Designing a nanobody against oxidoreductase ylbE

A helical leucine lies at the heart of this site on oxidoreductase ylbE from Staphylococcus, touched by both CDR1 and CDR3 of the starting nanobody. Every structure and binding outcome here is computed, not measured.

Target sequence: MNYTILHPGALTNAAGSGKIEAAQYFDGKGEIPREDVATVLKEIVTSNHFNHQEFQIISGDQDIKDALTQFENETD

Starting nanobody: QVKLEESGGGLVQAGGSLRLSCAASGSISSIFLMGWFRQAPGKEREFVADILIEGGGTYYADSVKGRFTIYRDNYKNTVYLQMNSLKPEDTAVYYCNAIQLIIIRSYWGQGTQVTVSS

In silico complex, binder last:
Amino acid sequence: MNYTILHPGALTNAAGSGKIEAAQYFDGKGEIPREDVATVLKEIVTSNHFNHQEFQIISGDQDIKDALTQFENETD
Amino acid sequence: QVKLEESGGGLVQAGGSLRLSCAASGSISSIFLMGWFRQAPGKEREFVADILIEGGGTYYADSVKGRFTIYRDNYKNTVYLQMNSLKPEDTAVYYCNAIQLIIIRSYWGQGTQVTVSS
């Protein structure tokens, strides 16, 4: 059973930027386009990474793959 | 639990068209994204197209852009893939995929064979 739990910030219908922040916890509020969440989901399900992880994503300054790779490296 | 049922595959000549259907049932309220992947013999499964359940945004692999159209039936929980201008390299088993959020779960259909003859 895959236990990945992903909490996106407030979902918007804005065009995806391809750039996010990922962390176990954000103290505050953030937004993220549905398109960027879809990209993150595809990365997670195709990579088979983040098993037994729970984390948050919001719009940010890092490319999605880089943000996810950095988050994974920092939580190991 | 989400169940996905594909239909619409078959044998078609190059240049022809097919429409694939994927009906979702079960615990479908949390589905965020539905789409299609395909796998040819001896190759890795590759992304084809997907659609956001909310907002309706679509995304396509470069190899199918302009020829394939993904869309949703507003009445049913069914996603369609209209495949036009089919080529022999489109021959594959096509799999419907659904992804749930917040607890990420990925569901797959059984696959439907598409064969494009030259």

Residues are numbered sequentially along each chain, not by an antibody scheme, and belong to the nanobody unless marked as the target's. Each mutant is made from, and compared with, the baseline: the best design so far.

1. Q: Leucine 52 to isoleucine changes a CDR2 contact with target Arg34, and serine 106 to glutamate a CDR3 contact with target Val45. Where does this mutant land relative to the baseline? A: Above it in predicted binding, so both changes carry forward. Ile52 touches target Glu35 and Ala38 as well as Arg34, while Glu106 stays against target Val45. Broader packing on the helix may help, though neither change is tested alone.

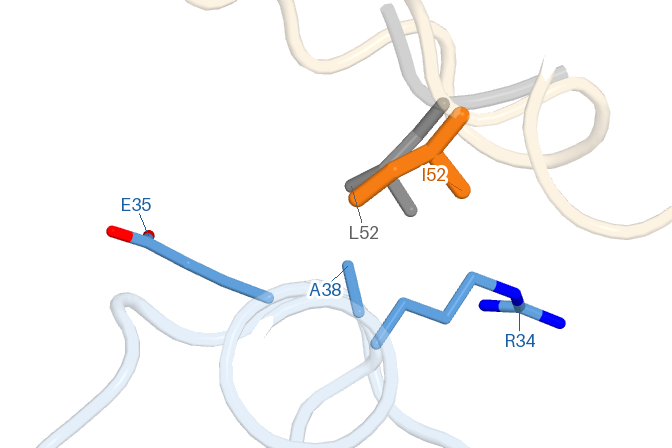
Leucine 52 to isoleucine beside target Arg34, Glu35 and Ala38, with the old side chain gray, the new orange and target residues blue. In every panel, a dashed line is a polar contact in that particular model; some don't hold up in repeat predictions, and the text doesn't count them.

2. Q: Tyr59 in CDR2 rests on target Glu35. True or false: tyrosine 59 to arginine weakens binding. A: False; predicted binding strengthens, and Arg59 joins the baseline. It hydrogen-bonds to target Thr39, a gain that may outweigh placing its positive charge near target Lys42.

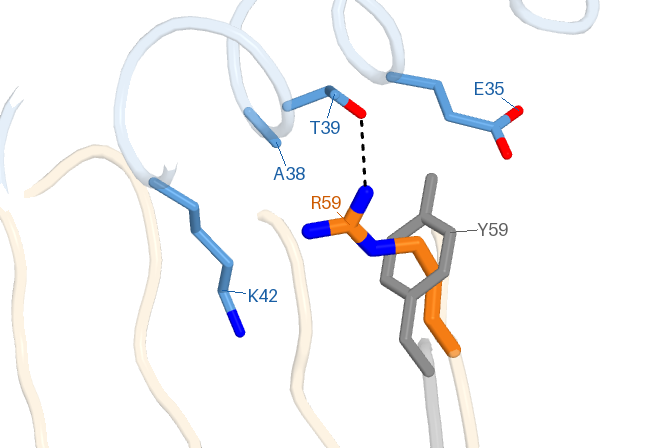
Tyrosine 59 to arginine, with target Glu35, Thr39 and Lys42.

3. Q: Leu33 in CDR1 touches target Ala38 and Lys42, and Glu106 touches target Val45. What do leucine 33 to tyrosine and glutamate 106 to tyrosine mean for engagement? A: Far weaker predicted engagement, so the baseline stays. No reliable binding arrangement emerges. One or both rings may be too bulky, but there are no contacts to confirm it.

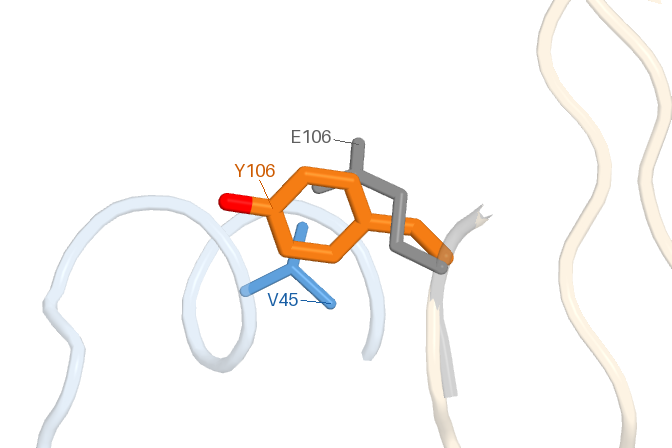
Glutamate 106 to tyrosine near target Val45, overlaid on the baseline's pose.

4. Q: Arg59 bonds to target Thr39. In CDR3, Ile102 touches target Leu6 and His7, and Ile104 target Thr4, Leu6, Leu41 and Ile44. Where does a mutant with arginine 59 to tyrosine, isoleucine 102 to proline and isoleucine 104 to valine land? A: About on par in the prediction, and it is not kept. Tyr59 hydrogen-bonds to target Glu35. Pro102 and Val104 give up some packing but retain backbone hydrogen bonds to target Leu6 and Thr4, which may matter more.

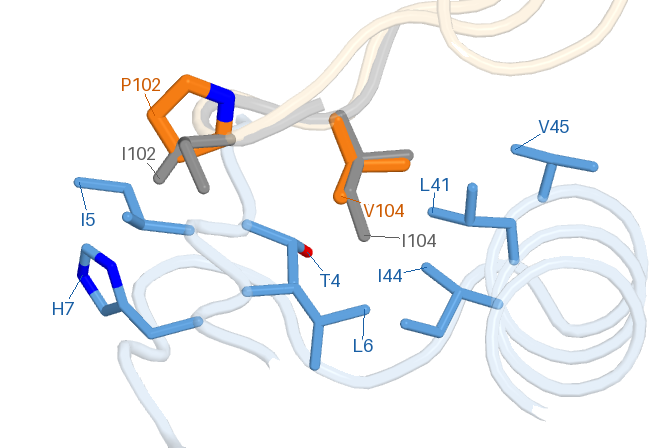
Isoleucine 104 to valine and isoleucine 102 to proline, with target Thr4, Leu6, His7 and Leu41.

5. Q: Leu33 meets target Ala38 and Lys42, Leu101 target Leu6 and Pro8, and Ile102 target Leu6 and His7. True or false: leucine 33 to glycine, leucine 101 to glutamine and isoleucine 102 to glycine together weaken binding. A: True; predicted binding is far weaker, and the baseline stands. The mutant cannot be placed on the target with confidence. Losing three hydrophobic side chains plausibly removes packing, and glycines may loosen the loops.

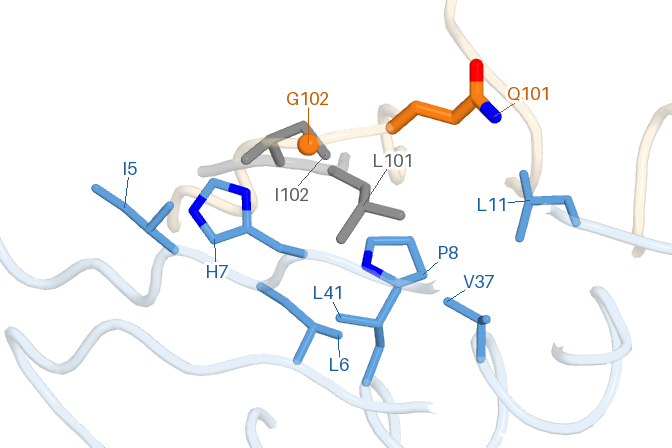
Isoleucine 102 to glycine and leucine 101 to glutamine, with target Leu6, His7 and Pro8.

6. Q: Ile52 and Glu54 both touch target Arg34, while Ile104 sits among target Leu6, Leu41 and Ile44. What follows from isoleucine 52 to lysine, glutamate 54 to tyrosine and isoleucine 104 to tyrosine? A: Much weaker predicted engagement, and nothing is kept. Without a dependable model of the complex, the reasons are guesses: lysine may repel target Arg34, or Tyr104 may crowd the hydrophobic patch.

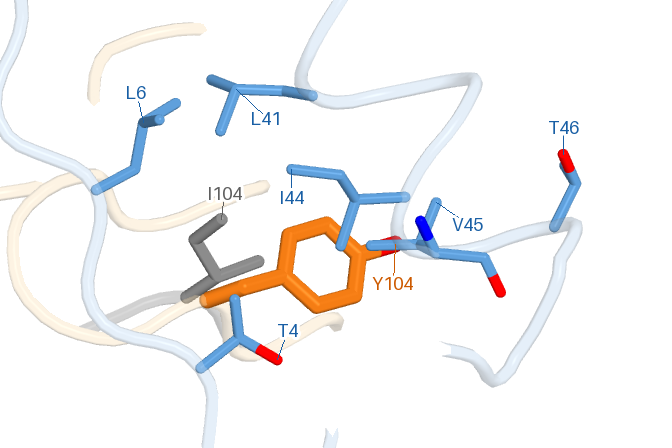
Isoleucine 104 to tyrosine among target Leu6, Leu41 and Ile44, overlaid on the baseline's pose.

7. Q: Leu33 lies against target Ala38 and Lys42, and Asp50 in CDR2 forms a salt bridge with that lysine. Where does leucine 33 to glutamine with aspartate 50 to tryptophan land? A: Far below the baseline in predicted binding, so both are dropped. Gln33 hydrogen-bonds to the backbone of target Ala38, and Trp50 leans on the same alanine. These contacts may be poor compensation for the lost salt bridge and leucine.

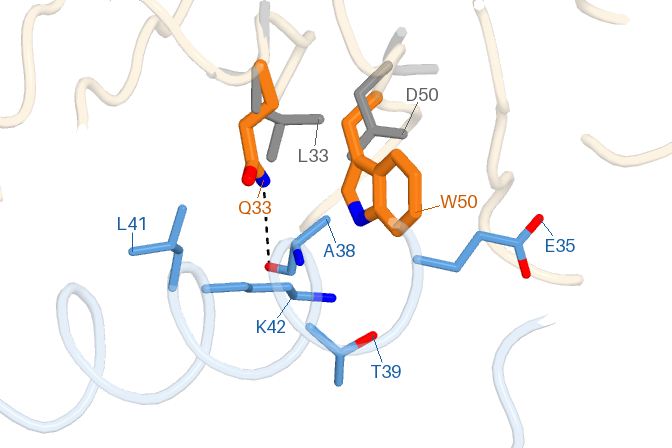
Leucine 33 to glutamine and aspartate 50 to tryptophan, with target Ala38, Leu41 and Lys42.

8. Q: Arg59 bonds to target Thr39, close to target Lys42. True or false: arginine 59 to histidine weakens binding. A: False; predicted binding barely shifts, and Arg59 stays. His59 rests on target Glu35 instead. Relief from charge repulsion may offset the lost hydrogen bond.

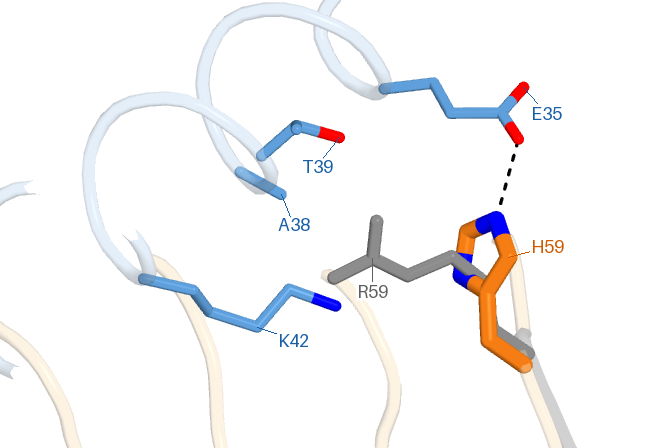
Arginine 59 to histidine, with target Glu35, Thr39 and Lys42.

9. Q: Gly57 in CDR2 has no consistent partner, Gln100 in CDR3 grazes target Leu41, and Ile104 contacts target Thr4, Leu6, Leu41 and Ile44. What do glycine 57 to arginine, glutamine 100 to threonine and isoleucine 104 to valine do to engagement? A: They are predicted to strengthen it, and all three enter the baseline. Arg57 hydrogen-bonds to the backbone of target Asn13 and touches target Ala15, while Gly55 gains a backbone hydrogen bond to that asparagine. Thr100 remains marginal and Val104 loses target Leu6, so the new hold on the target loop is the likeliest cause, though it is not isolated.

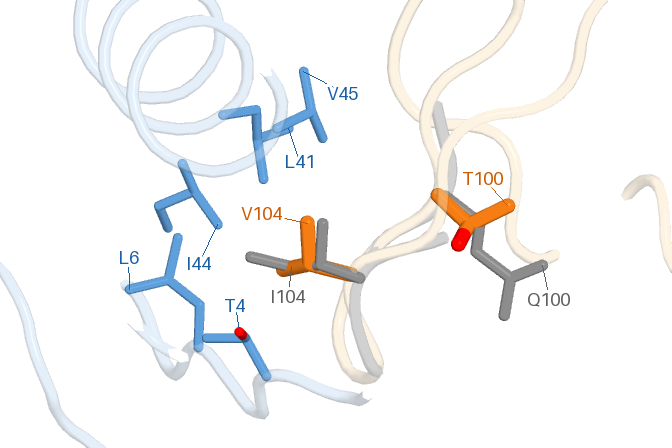
Isoleucine 104 to valine and glutamine 100 to threonine, with target Thr4, Leu41 and Ile44.

10. Q: Leu33 and Ile52 both touch target Ala38, and Arg105 in CDR3 hydrogen-bonds to the backbone of target Asn2. Where does a mutant with leucine 33 to alanine, isoleucine 52 to leucine and arginine 105 to tyrosine land? A: Far below the baseline in the prediction, and it is discarded. Neither Ala33 nor Leu52 holds onto target Ala38, and Tyr105 trades the hydrogen bond for contact with target Tyr3. Either loss could contribute.

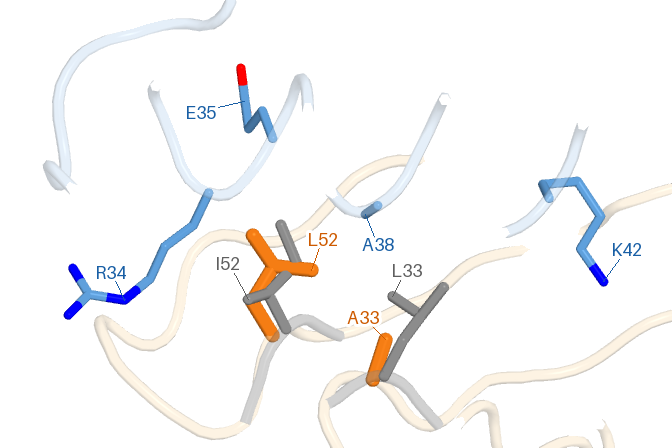
Isoleucine 52 to leucine and leucine 33 to alanine, with target Arg34, Glu35 and Ala38.

11. Q: Phe32 in CDR1 covers target Arg34, Val37, Ala38 and Leu41. Leu101 meets target Leu6 and Pro8, and Val104 target Thr4, Leu41 and Ile44. True or false: phenylalanine 32 to glutamate, leucine 101 to tyrosine and valine 104 to isoleucine weaken binding. A: True; predicted binding falls steeply, and none is kept. Glu32 retains only target Leu41, Tyr101 shifts from target Leu6 to Leu41, and Ile104 regains target Leu6. Replacing a ring with a charge on a largely nonpolar surface is the leading suspect.

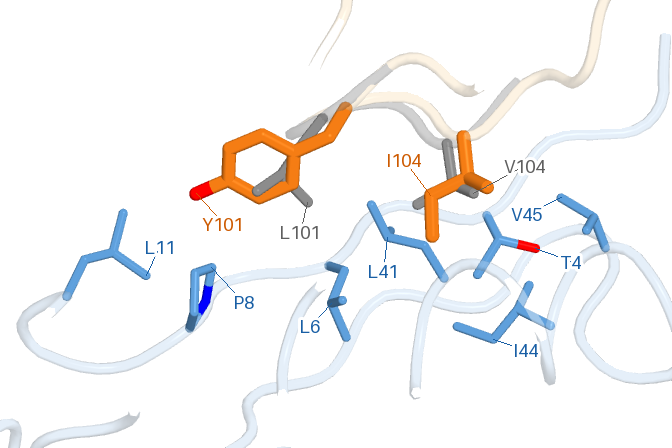
Valine 104 to isoleucine and leucine 101 to tyrosine, with target Leu6, Pro8 and Leu41.

12. Q: Leu101 sits on target Leu6 and Pro8, while Ile103 only brushes target Tyr3, Thr4 and Ile5. What follows from leucine 101 to tyrosine with isoleucine 103 to phenylalanine? A: Weaker predicted engagement, so the baseline holds. Tyr101 contacts target Pro8 and Leu41, and Phe103 target Ile5. However, Gly55 loses its bond to target Asn13 and Ile102 leaves target His7, suggesting that the added bulk shifts the nanobody.

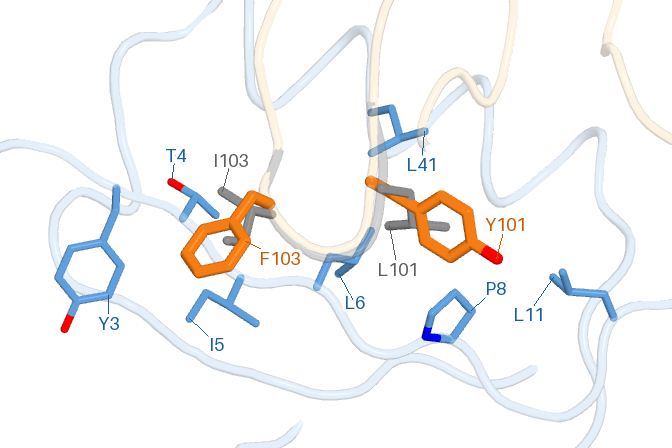
Leucine 101 to tyrosine and isoleucine 103 to phenylalanine, with target Ile5, Pro8 and Leu41.

13. Q: Leu101 touches target Leu6 and Pro8, and Ile102 target Leu6 and His7. Where does leucine 101 to tyrosine with isoleucine 102 to proline land? A: Roughly level in predicted binding, and the baseline is unchanged. Tyr101 again meets target Pro8 and Leu41, and Pro102 keeps the backbone bond to target Leu6. Tyrosine thus seems tolerable here, pointing to Phe103, or the two rings together, in the previous mutant's decline.

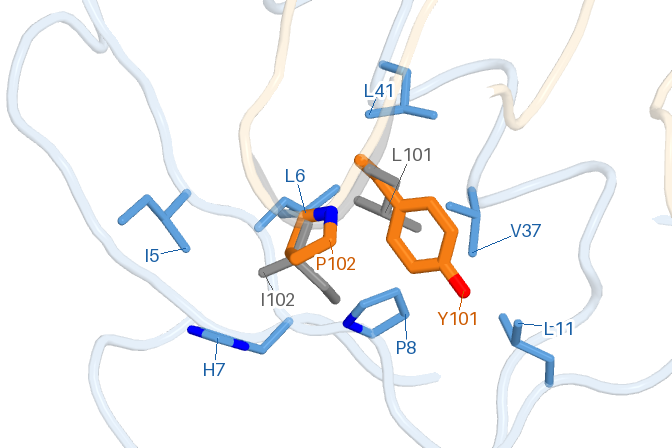
Leucine 101 to tyrosine and isoleucine 102 to proline, with target Leu6, His7, Pro8 and Leu41.

14. Q: Ile103 skims target Tyr3, Thr4 and Ile5. True or false: isoleucine 103 to valine weakens binding. A: False; computed binding hardly moves, and Ile103 remains. Val103 still grazes target Thr4 and Ile5, so the missing methyl group probably contributes little.

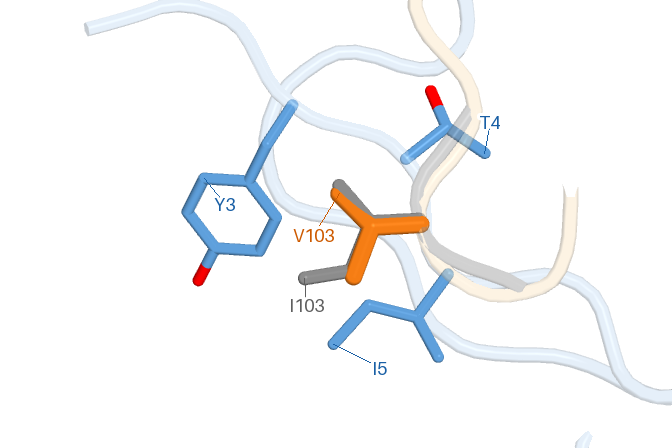
Isoleucine 103 to valine, with target Tyr3, Thr4 and Ile5.

15. Q: Ile52 nestles against target Arg34, Glu35 and Ala38. What does isoleucine 52 to tyrosine do to engagement? A: It is predicted to weaken it greatly, so Ile52 stays. Tyr52 touches the same residues, but Gly55 loses its bond to target Asn13, Arg57 leaves target Ala15, and Ile99 leaves target Lys42. The larger ring may wedge other parts of the interface apart.

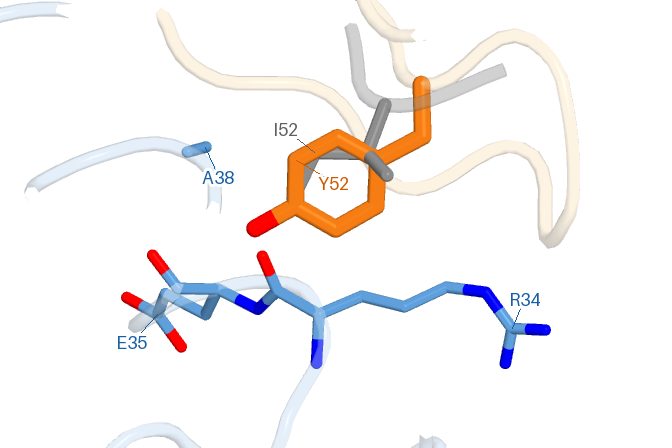
Isoleucine 52 to tyrosine, with target Arg34, Glu35 and Ala38.

16. Q: Gly55 in CDR2 makes a backbone hydrogen bond to target Asn13. Where does glycine 55 to leucine land? A: About on par in predicted binding, and it is not adopted. Leu55 lies against target Asn13 and Arg34, while Arg57 exchanges target Asn13 and Ala15 for a salt bridge with target Glu35. The new contacts seem to balance the lost hydrogen bonds.

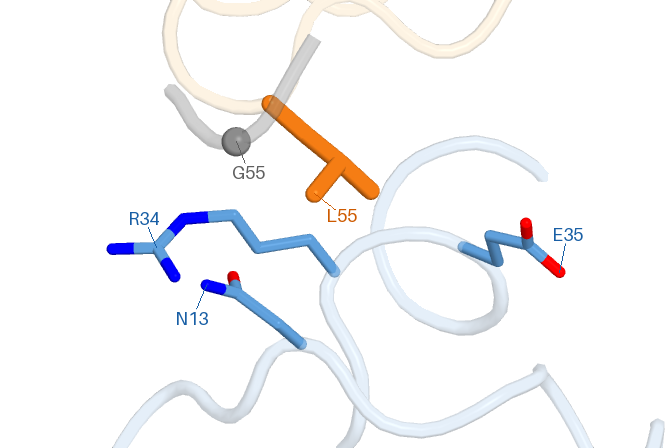
Glycine 55 to leucine, with target Asn13, Arg34 and Glu35.

The best design is mutant 9, which differs from the start by Ile52, Arg57, Arg59, Thr100, Val104 and Glu106. It is predicted to bind far better than the starting nanobody, through a confidently modelled interface.

Final nanobody: QVKLEESGGGLVQAGGSLRLSCAASGSISSIFLMGWFRQAPGKEREFVADIIIEGGRTRYADSVKGRFTIYRDNYKNTVYLQMNSLKPEDTAVYYCNAITLIIVREYWGQGTQVTVSS

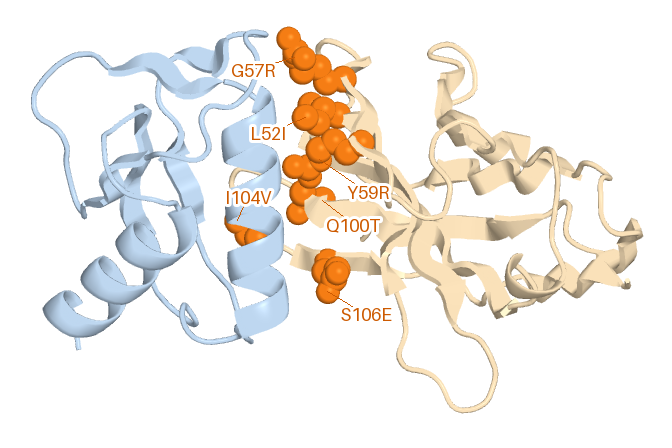
The whole final complex, with the target pale blue, the nanobody pale orange and side chains that differ from the start as orange spheres.

Along the target helix from Arg34 to Val45, the predictions favor close hydrophobic packing: an aromatic ring at nanobody position 32, leucine at 33, and isoleucine at 52 and 99. Around this core, the favored design pairs Asp50 with target Lys42, reaches target Asn13 through Gly55 and Arg57, and bonds Arg105 to target Asn2. Arginine or histidine serves at 59. Along the target strand, the predictions favor backbone hydrogen bonds from positions 102 and 104 to target Leu6 and Thr4, with isoleucine or proline at 102, leucine or tyrosine at 101, and isoleucine or valine at 103 and 104.

The clearest thing to avoid is tyrosine at 52. On the less certain evidence of combined changes, the predictions also disfavor a charge at 32, replacing Leu33 or Asp50, stripping the hydrophobic side chains from 101 and 102, and aromatic rings at 103 to 106.